# Minibinder variants against a nicotinamidase-related amidase

The target is a nicotinamidase-related amidase from Actinomycetes, and the sequence shown may be a single domain of it. Its site is a largely nonpolar stretch of helix and loop, bordered by arginines and other polar side chains.

Target sequence: MPTMIISMTTALVLIDLMPRIIALPVAPHSGQQVLERCGRLAKAFRANDHPVVLVRVERPNVSEQPPGSDFADGLVQPDDIVVVKRTIGAFHNTDLHDQLQSRGVNTLVLAGLVTTMGVESTARAASDYGYELEFVADAMSGLAAEEHKFTIEKIFPRFGKVQNTDAYDH

Starting minibinder, 78 residues: MPRRPDPEAVERAERLLRFLLRIVESIDERALAEYNAAEGSRLSPETVRFIFEIFKGSLEAYPGMSPKELAEELLEDV

Computed backbone of the complex, before any changes:
């Protein structure tokens, strides 16, 4: 695209940092450890004027969402992008792709809960859209430690770079 | 979003819920150390209080659920 200025913007995408999910006995990292590391990531991305996307899941066909379905206290900041998904992955029937495209985003840094479900499903869809991907392995956790480890070591390297939170420190 | 929860994740969540119901209003640090050793976890008292407040809200929302049923409900989103 020789006649266009292409924005090479990286966005942070944090999956389902909701109290009811953070409270689950995830492994190898606790939900609280994941939340803390995702908070560090978000702070670093905002400080460098990179978009931060916060995804939460809602249950369809209920009059009221279960307790703990909002974002963790203090996580959301005014300029963050909020996406509400009703499926496993964050792209299906949401405006996530449009929000990223309107900001010239071509690279996603993925973190949150849980590694093998919402994170992996979102990653696979993002790859199909053509995004470059980075995975913050210590800012994720799985339903079982061995499932998380398999995904980090055998699945995610096929889709992008695997990093730790410290790679994004200011 | 109907899902089939991971049976091992349900069992782990059920054990956590039964532990929380046993300690009720305060954290017995000896019991927490035993839970951590048995589960291979490193929960702090502060983390347990956070988790307890979330599960207390769920118990109040679903007062007739057994710990297994509540674990299945909690894992519906993952």
């Amino acid at each position: 695209m020789p006649t266009m200025i292409i924005s090479m913007t990286t966005a942070l995408v944090l999956i389902d940092l909701m109290p009811r999910i953070i409270a689950l006995p995830v492994a190898p990292h606790s939900g609280q450890q994941v939340l803390e590391r995702c908070g560090r990531l978000a702070k670093a991305f905002r400080a460098n004027d990179h978009p931060v996307v916060l995804v939460r899941v809602e249950r369809p066909n209920v009059s009221e969402q279960p307790p703990g379905s909002d974002f963790a206290d203090g996580l959301v900041q005014p300029d963050d992008i909020v996406v509400v998904k009703r499926t496993i992955g964050a792209f299906h029937n949401t405006d996530l792709h449009d929000q990223l495209q309107s900001r010239g985003v071509n690279t996603l840094v993925l973190a949150g809960l849980v590694t093998t479900m919402g994170v992996e499903s979102t990653a696979r869809a993002a790859s199909d859209y053509g995004y470059e991907l980075e995975f913050v392995a210590d800012a994720m956790s799985g339903l079982a430690a061995e499932e998380h480890k398999f995904t980090i070591e055998k699945i995610f390297p096929r889709f992008g770079k695997v990093q730790n939170t410290d790679a994004y420190d200011h | 979003m109907p899902r089939r929860p991971d049976p091992e994740a349900v069992e782990r969540a059920e054990r956590l819920l039964r532990f929380l119901l046993r300690i009720v209003e305060s954290i017995d640090e000896r019991a927490l150390a035993e839970y951590n050793a048995a589960e291979g976890s490193r929960l702090s008292p502060e983390t347990v209080r956070f988790i307890f407040e979330i599960f207390k809200g769920s118990l109040e929302a679903y007062p007739g659920m057994s710990p297994k049923e509540l674990a299945e409900e909690l894992l519906e989103d993952v």

All structures and outcomes here are computed predictions that have not been tested by experiment.

In the starting design, binder helix 1 lies against target Pro25 and Leu143, while helix 3 covers target Pro19, Ile22 and Ala23. Helix 4 and the tail present acidic side chains to target Arg20 and Arg59. Every edit is in the binder, and each design is built from the best design so far and compared with it.

## Helix 3 and the acidic end

I54A/D77N is expected to lower affinity for the target sharply. Binder Ile54 originally rests on target Pro19 and Ala23, and binder Asp77 forms salt bridges with target Arg20 and Arg59. The variant cannot be placed reliably on the target, so its contacts are unknown. Less nonpolar surface, the missing charge or both could be responsible. Neither edit is kept.

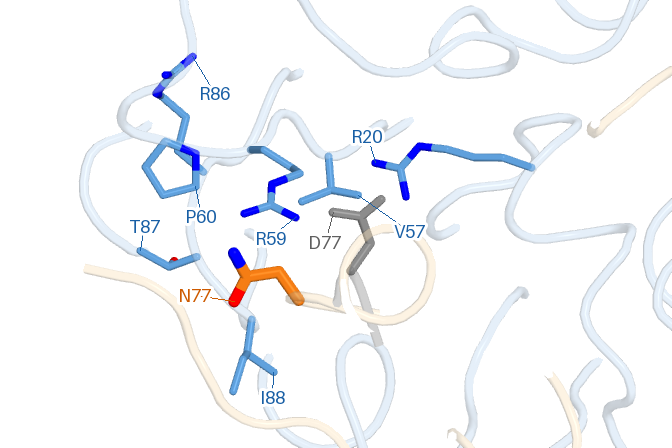
D77N near target Arg20, Val57 and Arg59, with the old side chain gray, the new one orange and target residues blue. Here and below, any dashes link polar atoms that lie close in one sampled model; a bond that most other predictions lack is treated as absent in the text.

The F55I/A61L variant has impaired predicted binding. Binder Ala61 sits against target Pro67, whereas leucine only grazes Pro66 and Pro67, and binder Ile54 loses touch with target Ala23. Position 55 makes no lasting contact with either side chain. Helix 3 may be seated less well, but the edits cannot be separated, and both are dropped.

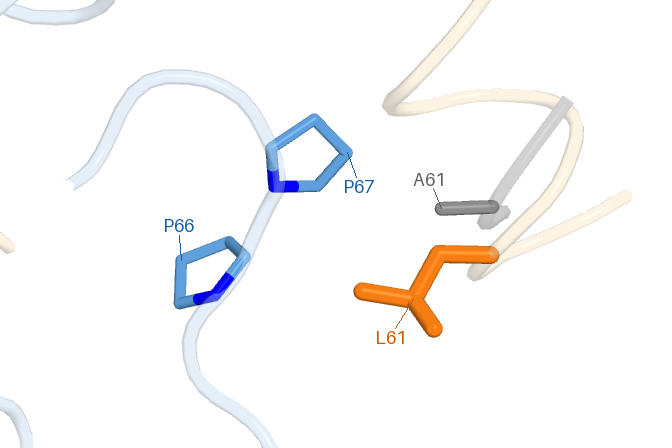
A61L beside target Pro66 and Pro67.

The T47E/I54V mutant should bind more tightly than the best design so far, according to the prediction. Binder Thr47 hardly reaches target Gln32, but the longer glutamate lies against it and hydrogen-bonds to target Ser30. Binder Val54 still covers target Pro19 and Ala23, and binder Phe50 now reaches that alanine too. The polar contact, a closer fit around the smaller valine or both may help. Both edits carry forward.

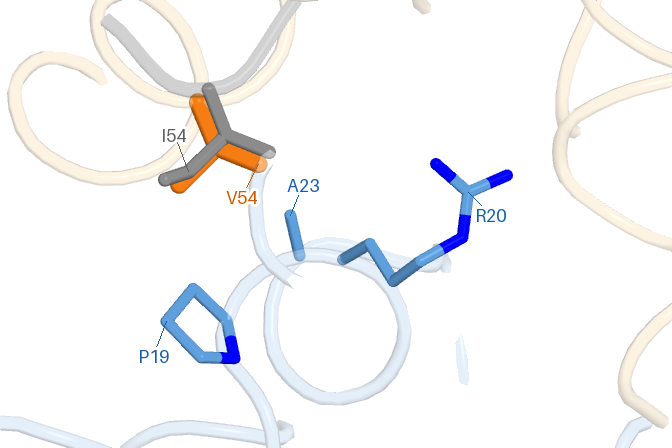
I54V with target Pro19, Arg20 and Ala23.

The E47S/E73Y variant's modelled engagement with the target remains about steady. Serine loses the hydrogen bond to target Ser30. Tyrosine gives up the salt bridges to target Arg20 and Arg59, but lies along Arg59 and retains the backbone hydrogen bond to it. New contacts, from binder Phe55 to target Leu24 and from the binder's Leu74 backbone to target Arg59, may compensate. The edits are not adopted.

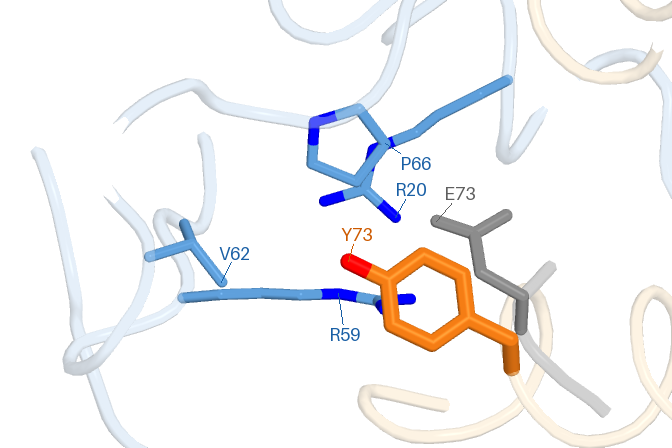
E73Y with target Arg20, Arg59, Val62 and Pro66.

If P2K/F50Q is made, binding is predicted to be poorer. Binder Phe50 spans target Pro19, Ile22, Ala23 and Gln32, of which glutamine keeps only Gln32. Lysine also loses the contacts that binder Pro2 makes with target Ile88 and Met117. Each edit removes nonpolar packing, so either could account for the decline, and neither is retained.

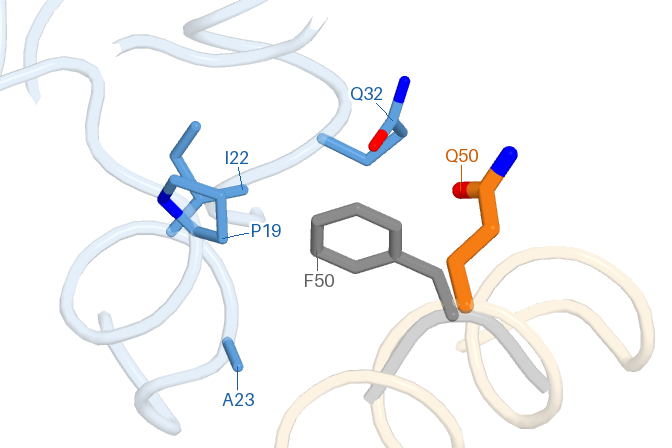
F50Q facing target Pro19, Ile22, Ala23 and Gln32.

F50Y/V54I gives a predicted loss of affinity. Tyrosine holds target Ile22 and Gln32 but loses Pro19 and Ala23, perhaps because its hydroxyl suits this nonpolar patch poorly. The larger isoleucine adds contact with target Arg20, while binder Glu73 loses its salt bridge and backbone hydrogen bond to that arginine. Either edit could be the cause, and the pair is set aside.

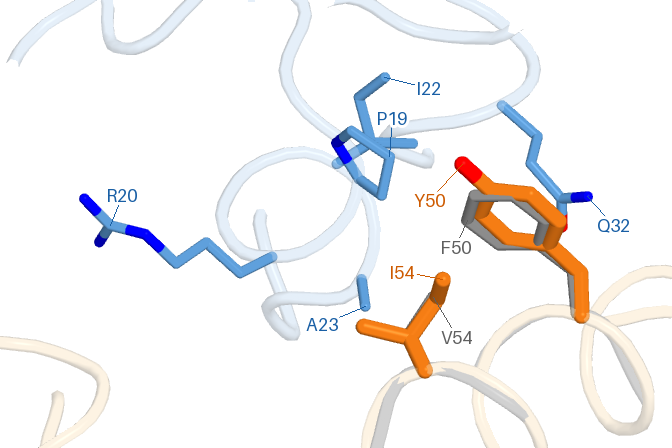
F50Y/V54I with target Pro19, Arg20, Ile22, Ala23 and Gln32.

## Helix 1 and the middle of helix 3

R12K is expected to leave affinity essentially intact. Binder Arg12 hydrogen-bonds to the backbone of target Leu143 and touches Ala144. Lysine keeps that bond and trades Ala144 for target Pro25, adding a hydrogen bond to the proline's backbone. Either positive side chain appears to suit these backbone oxygens. The best design so far stays as it is.

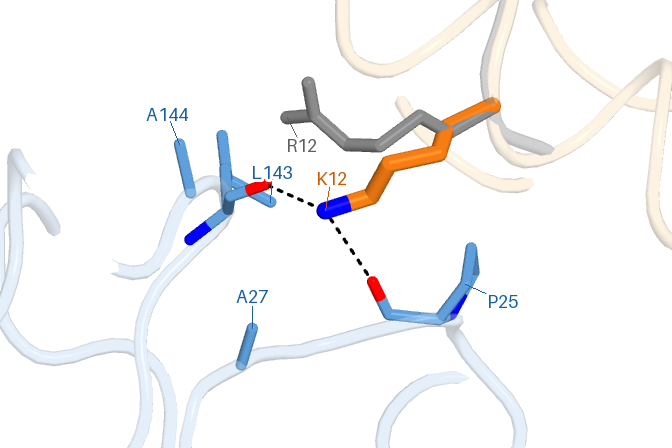
R12K among target Pro25, Ala27, Leu143 and Ala144.

For the R12K/F52Y variant, computed binding is improved. Lysine makes the same exchange of contacts as before, and since it changes little alone, the gain points to F52Y, at least in this pairing. Neither phenylalanine nor tyrosine at binder position 52 stays in touch with the target, so the contacts do not explain the benefit. Both edits carry forward.

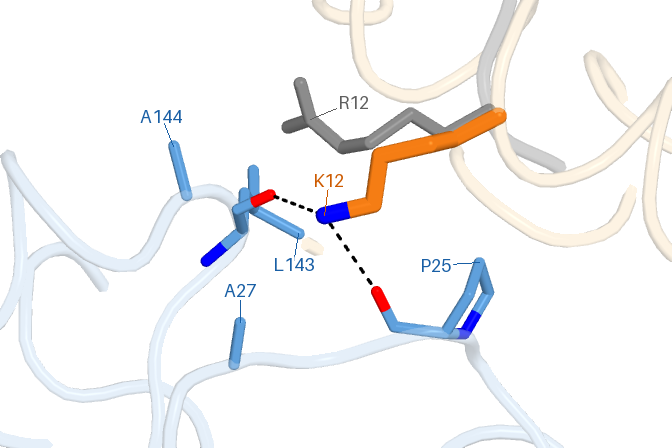
R12K, from the R12K/F52Y design, near target Pro25, Leu143 and Ala144.

## The Ser30 and Pro67 edges of the target site

The E47Q mutant is predicted to bind less tightly than the best design so far. Glutamine preserves both the hydrogen bond to target Ser30 and the packing against Gln32. The negative charge may matter, although the unchanged contacts offer no explanation. Binder Glu47 stays.

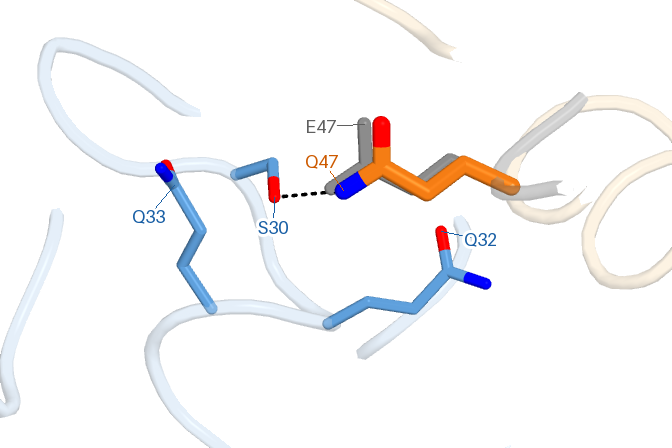
E47Q beside target Ser30, Gln32 and Gln33.

With A61R/E73K, predicted engagement holds roughly steady. Binder Arg61 keeps alanine's contact with target Pro67, adding a salt bridge to target Glu64 and a hydrogen bond to the backbone of target Gln65. Binder Lys73 forfeits glutamate's salt bridges and puts a positive charge near target Arg59. Gains and losses may cancel, and the pair is not kept.

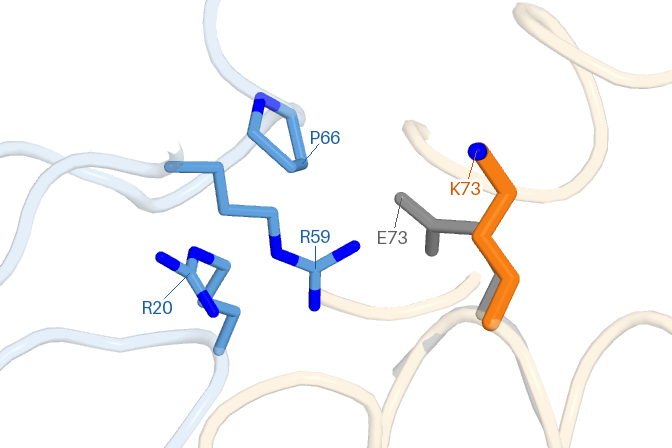
E73K with target Arg20, Arg59 and Pro66.

If E47T/E73F is made, binding is expected to be comparable. Threonine loses the hydrogen bond to target Ser30. Phenylalanine exchanges the salt bridges for packing against target Pro66, while its backbone still bonds to target Arg59. Added contacts, including binder Val54 with target Arg20 and binder Phe55 with target Leu24, may offset the losses. Neither edit carries forward.

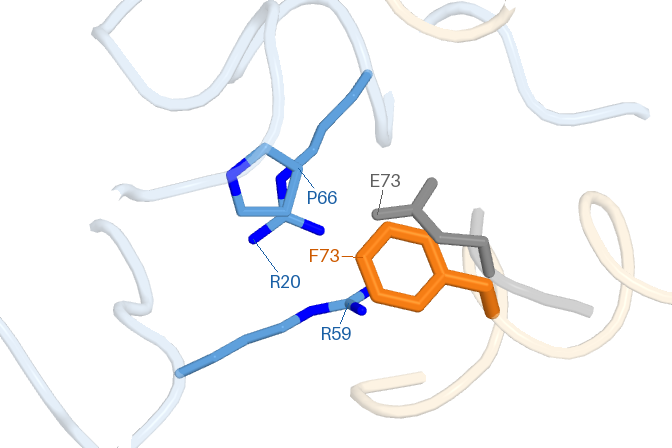
E73F with target Arg20, Arg59 and Pro66.

Y62N yields about the same predicted affinity. Binder Tyr62, in the loop after helix 3, leans on target Pro67, whereas asparagine has no persistent target contact. The ring's contact therefore seems dispensable, but the edit brings no advantage and is left out.

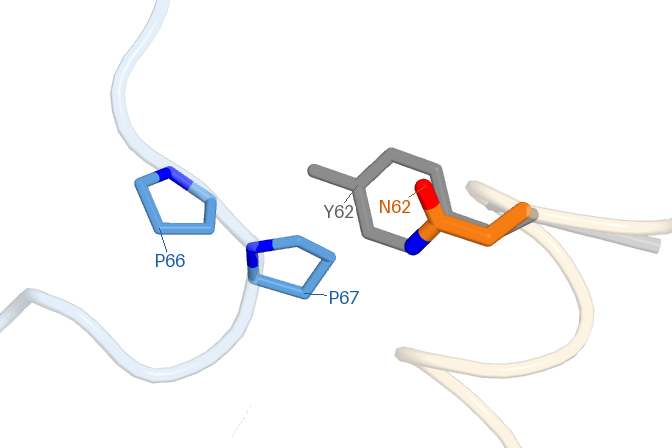
Y62N near target Pro66 and Pro67.

E47D/F50N is expected to lower affinity. The shorter aspartate only brushes target Ser30 and Gln32, without glutamate's hydrogen bond. Asparagine loses the phenyl ring's hold on target Pro19, Ile22 and Ala23 and scarcely meets Gln32. Both side chains may be too short, though their shares are unresolved. Both are dropped.

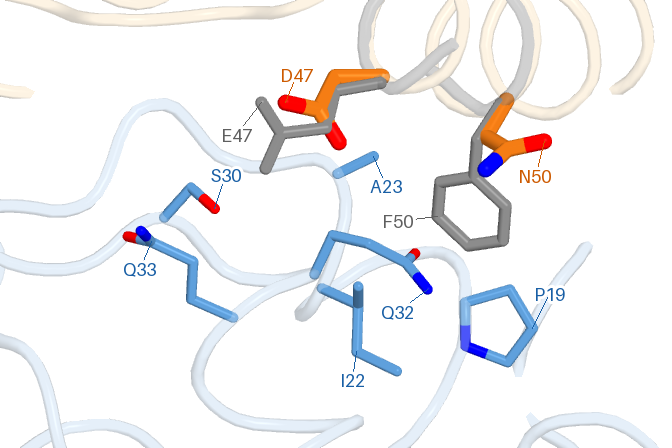
E47D/F50N with target Pro19, Ile22, Ala23, Ser30 and Gln32.

## The binder's loops and the ends of helix 3

Modelled binding of the L43E variant is impaired. Leucine and glutamate both make only glancing contact with target Ser30, so the interface shows no clear cause. A charge in place of a nonpolar side chain might unsettle the binder's own loop. Binder Leu43 remains.

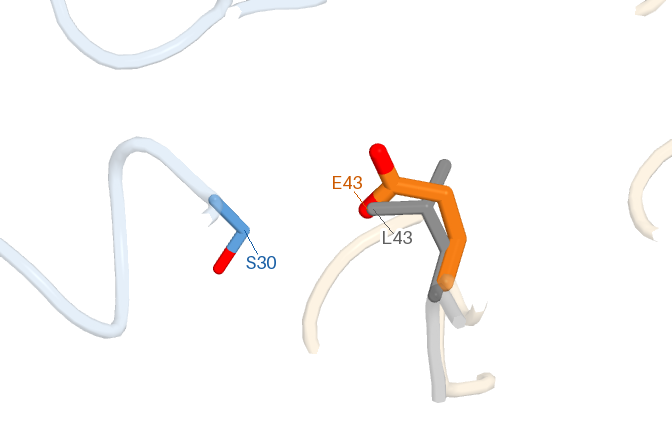
L43E near target Ser30.

The E47K/A61G mutant is predicted to bind less tightly than the best design so far. Binder Lys47 still lies against target Gln32 but lacks glutamate's hydrogen bond to Ser30, and binder Gly61 gives up alanine's contact with target Pro67. Binder Glu73 also loses its salt bridge and backbone hydrogen bond to target Arg20. New packing, of binder Val54 against target Arg20 and binder Asp77 against target Arg59, apparently does not make up for this, and glycine may also loosen helix 3. The effects of the two edits cannot be told apart, and neither is kept.

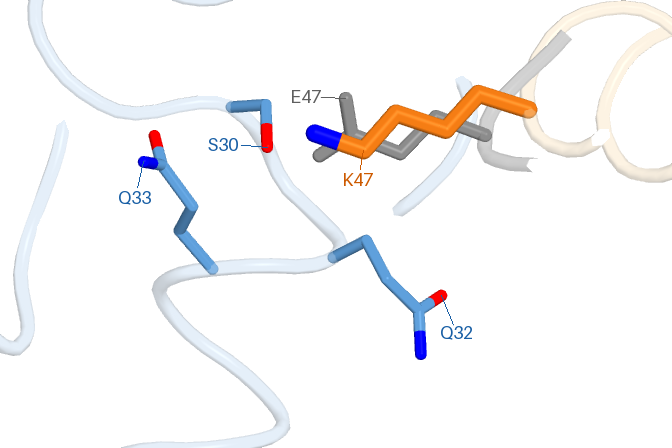
E47K beside target Ser30, Gln32 and Gln33.

The V24G variant's predicted engagement with the target strengthens greatly. Neither valine nor glycine at this loop position has a stable target contact, so direct interactions do not account for the gain. Glycine allows backbone angles that valine disfavors and might let the helices settle better on the site. The edit is kept.

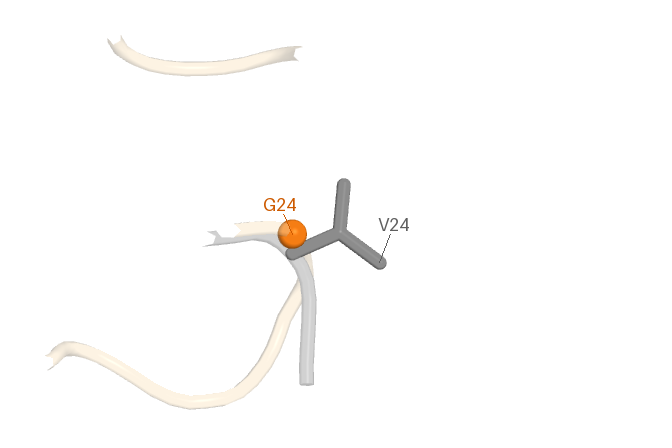
V24G, with no target residue close enough to be drawn.

## The interface as a whole

The best design overall carries R12K/V24G/T47E/F52Y/I54V. Its predicted binding is far better than that of the start, and its interface is modelled with confidence.

Final sequence: MPRRPDPEAVEKAERLLRFLLRIGESIDERALAEYNAAEGSRLSPEEVRFIYEVFKGSLEAYPGMSPKELAEELLEDV

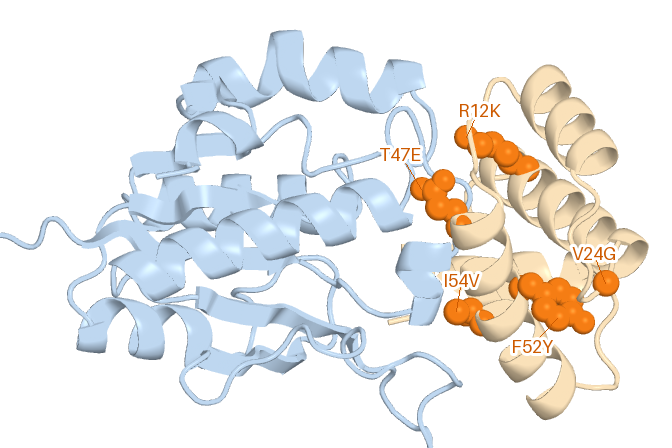
The final complex, with the target pale blue, the binder pale orange and side chains that differ from the start as orange spheres.

The predictions favor a nonpolar helix face over target Pro19, Ile22 and Ala23, with phenylalanine at binder position 50 and a compact valine at 54, supported by Ile51 and Phe55. At the edge, glutamate at binder position 47 reaches target Ser30 and Gln32 and does better than glutamine, although serine and threonine are tolerated alongside an aromatic residue at 73. On helix 1, lysine or arginine at 12 bonds to the target backbone, while nonpolar neighbors cover target Pro25 and Leu143.

At the other end, binder Glu76 and Asp77 supply negative charge to the target's arginines, and binder Leu75 and Val78 add nonpolar packing. Binder position 73 accepts other side chains in the pairings tried, and 62 does not need its ring. Away from the contact surface, the predictions favor glycine at 24 and tyrosine at 52. They disfavor glutamate at 43 and, on the evidence of paired edits only, a more polar residue at 50, alanine at 54 combined with a neutral residue at 77, and lysine at 47 combined with glycine at 61.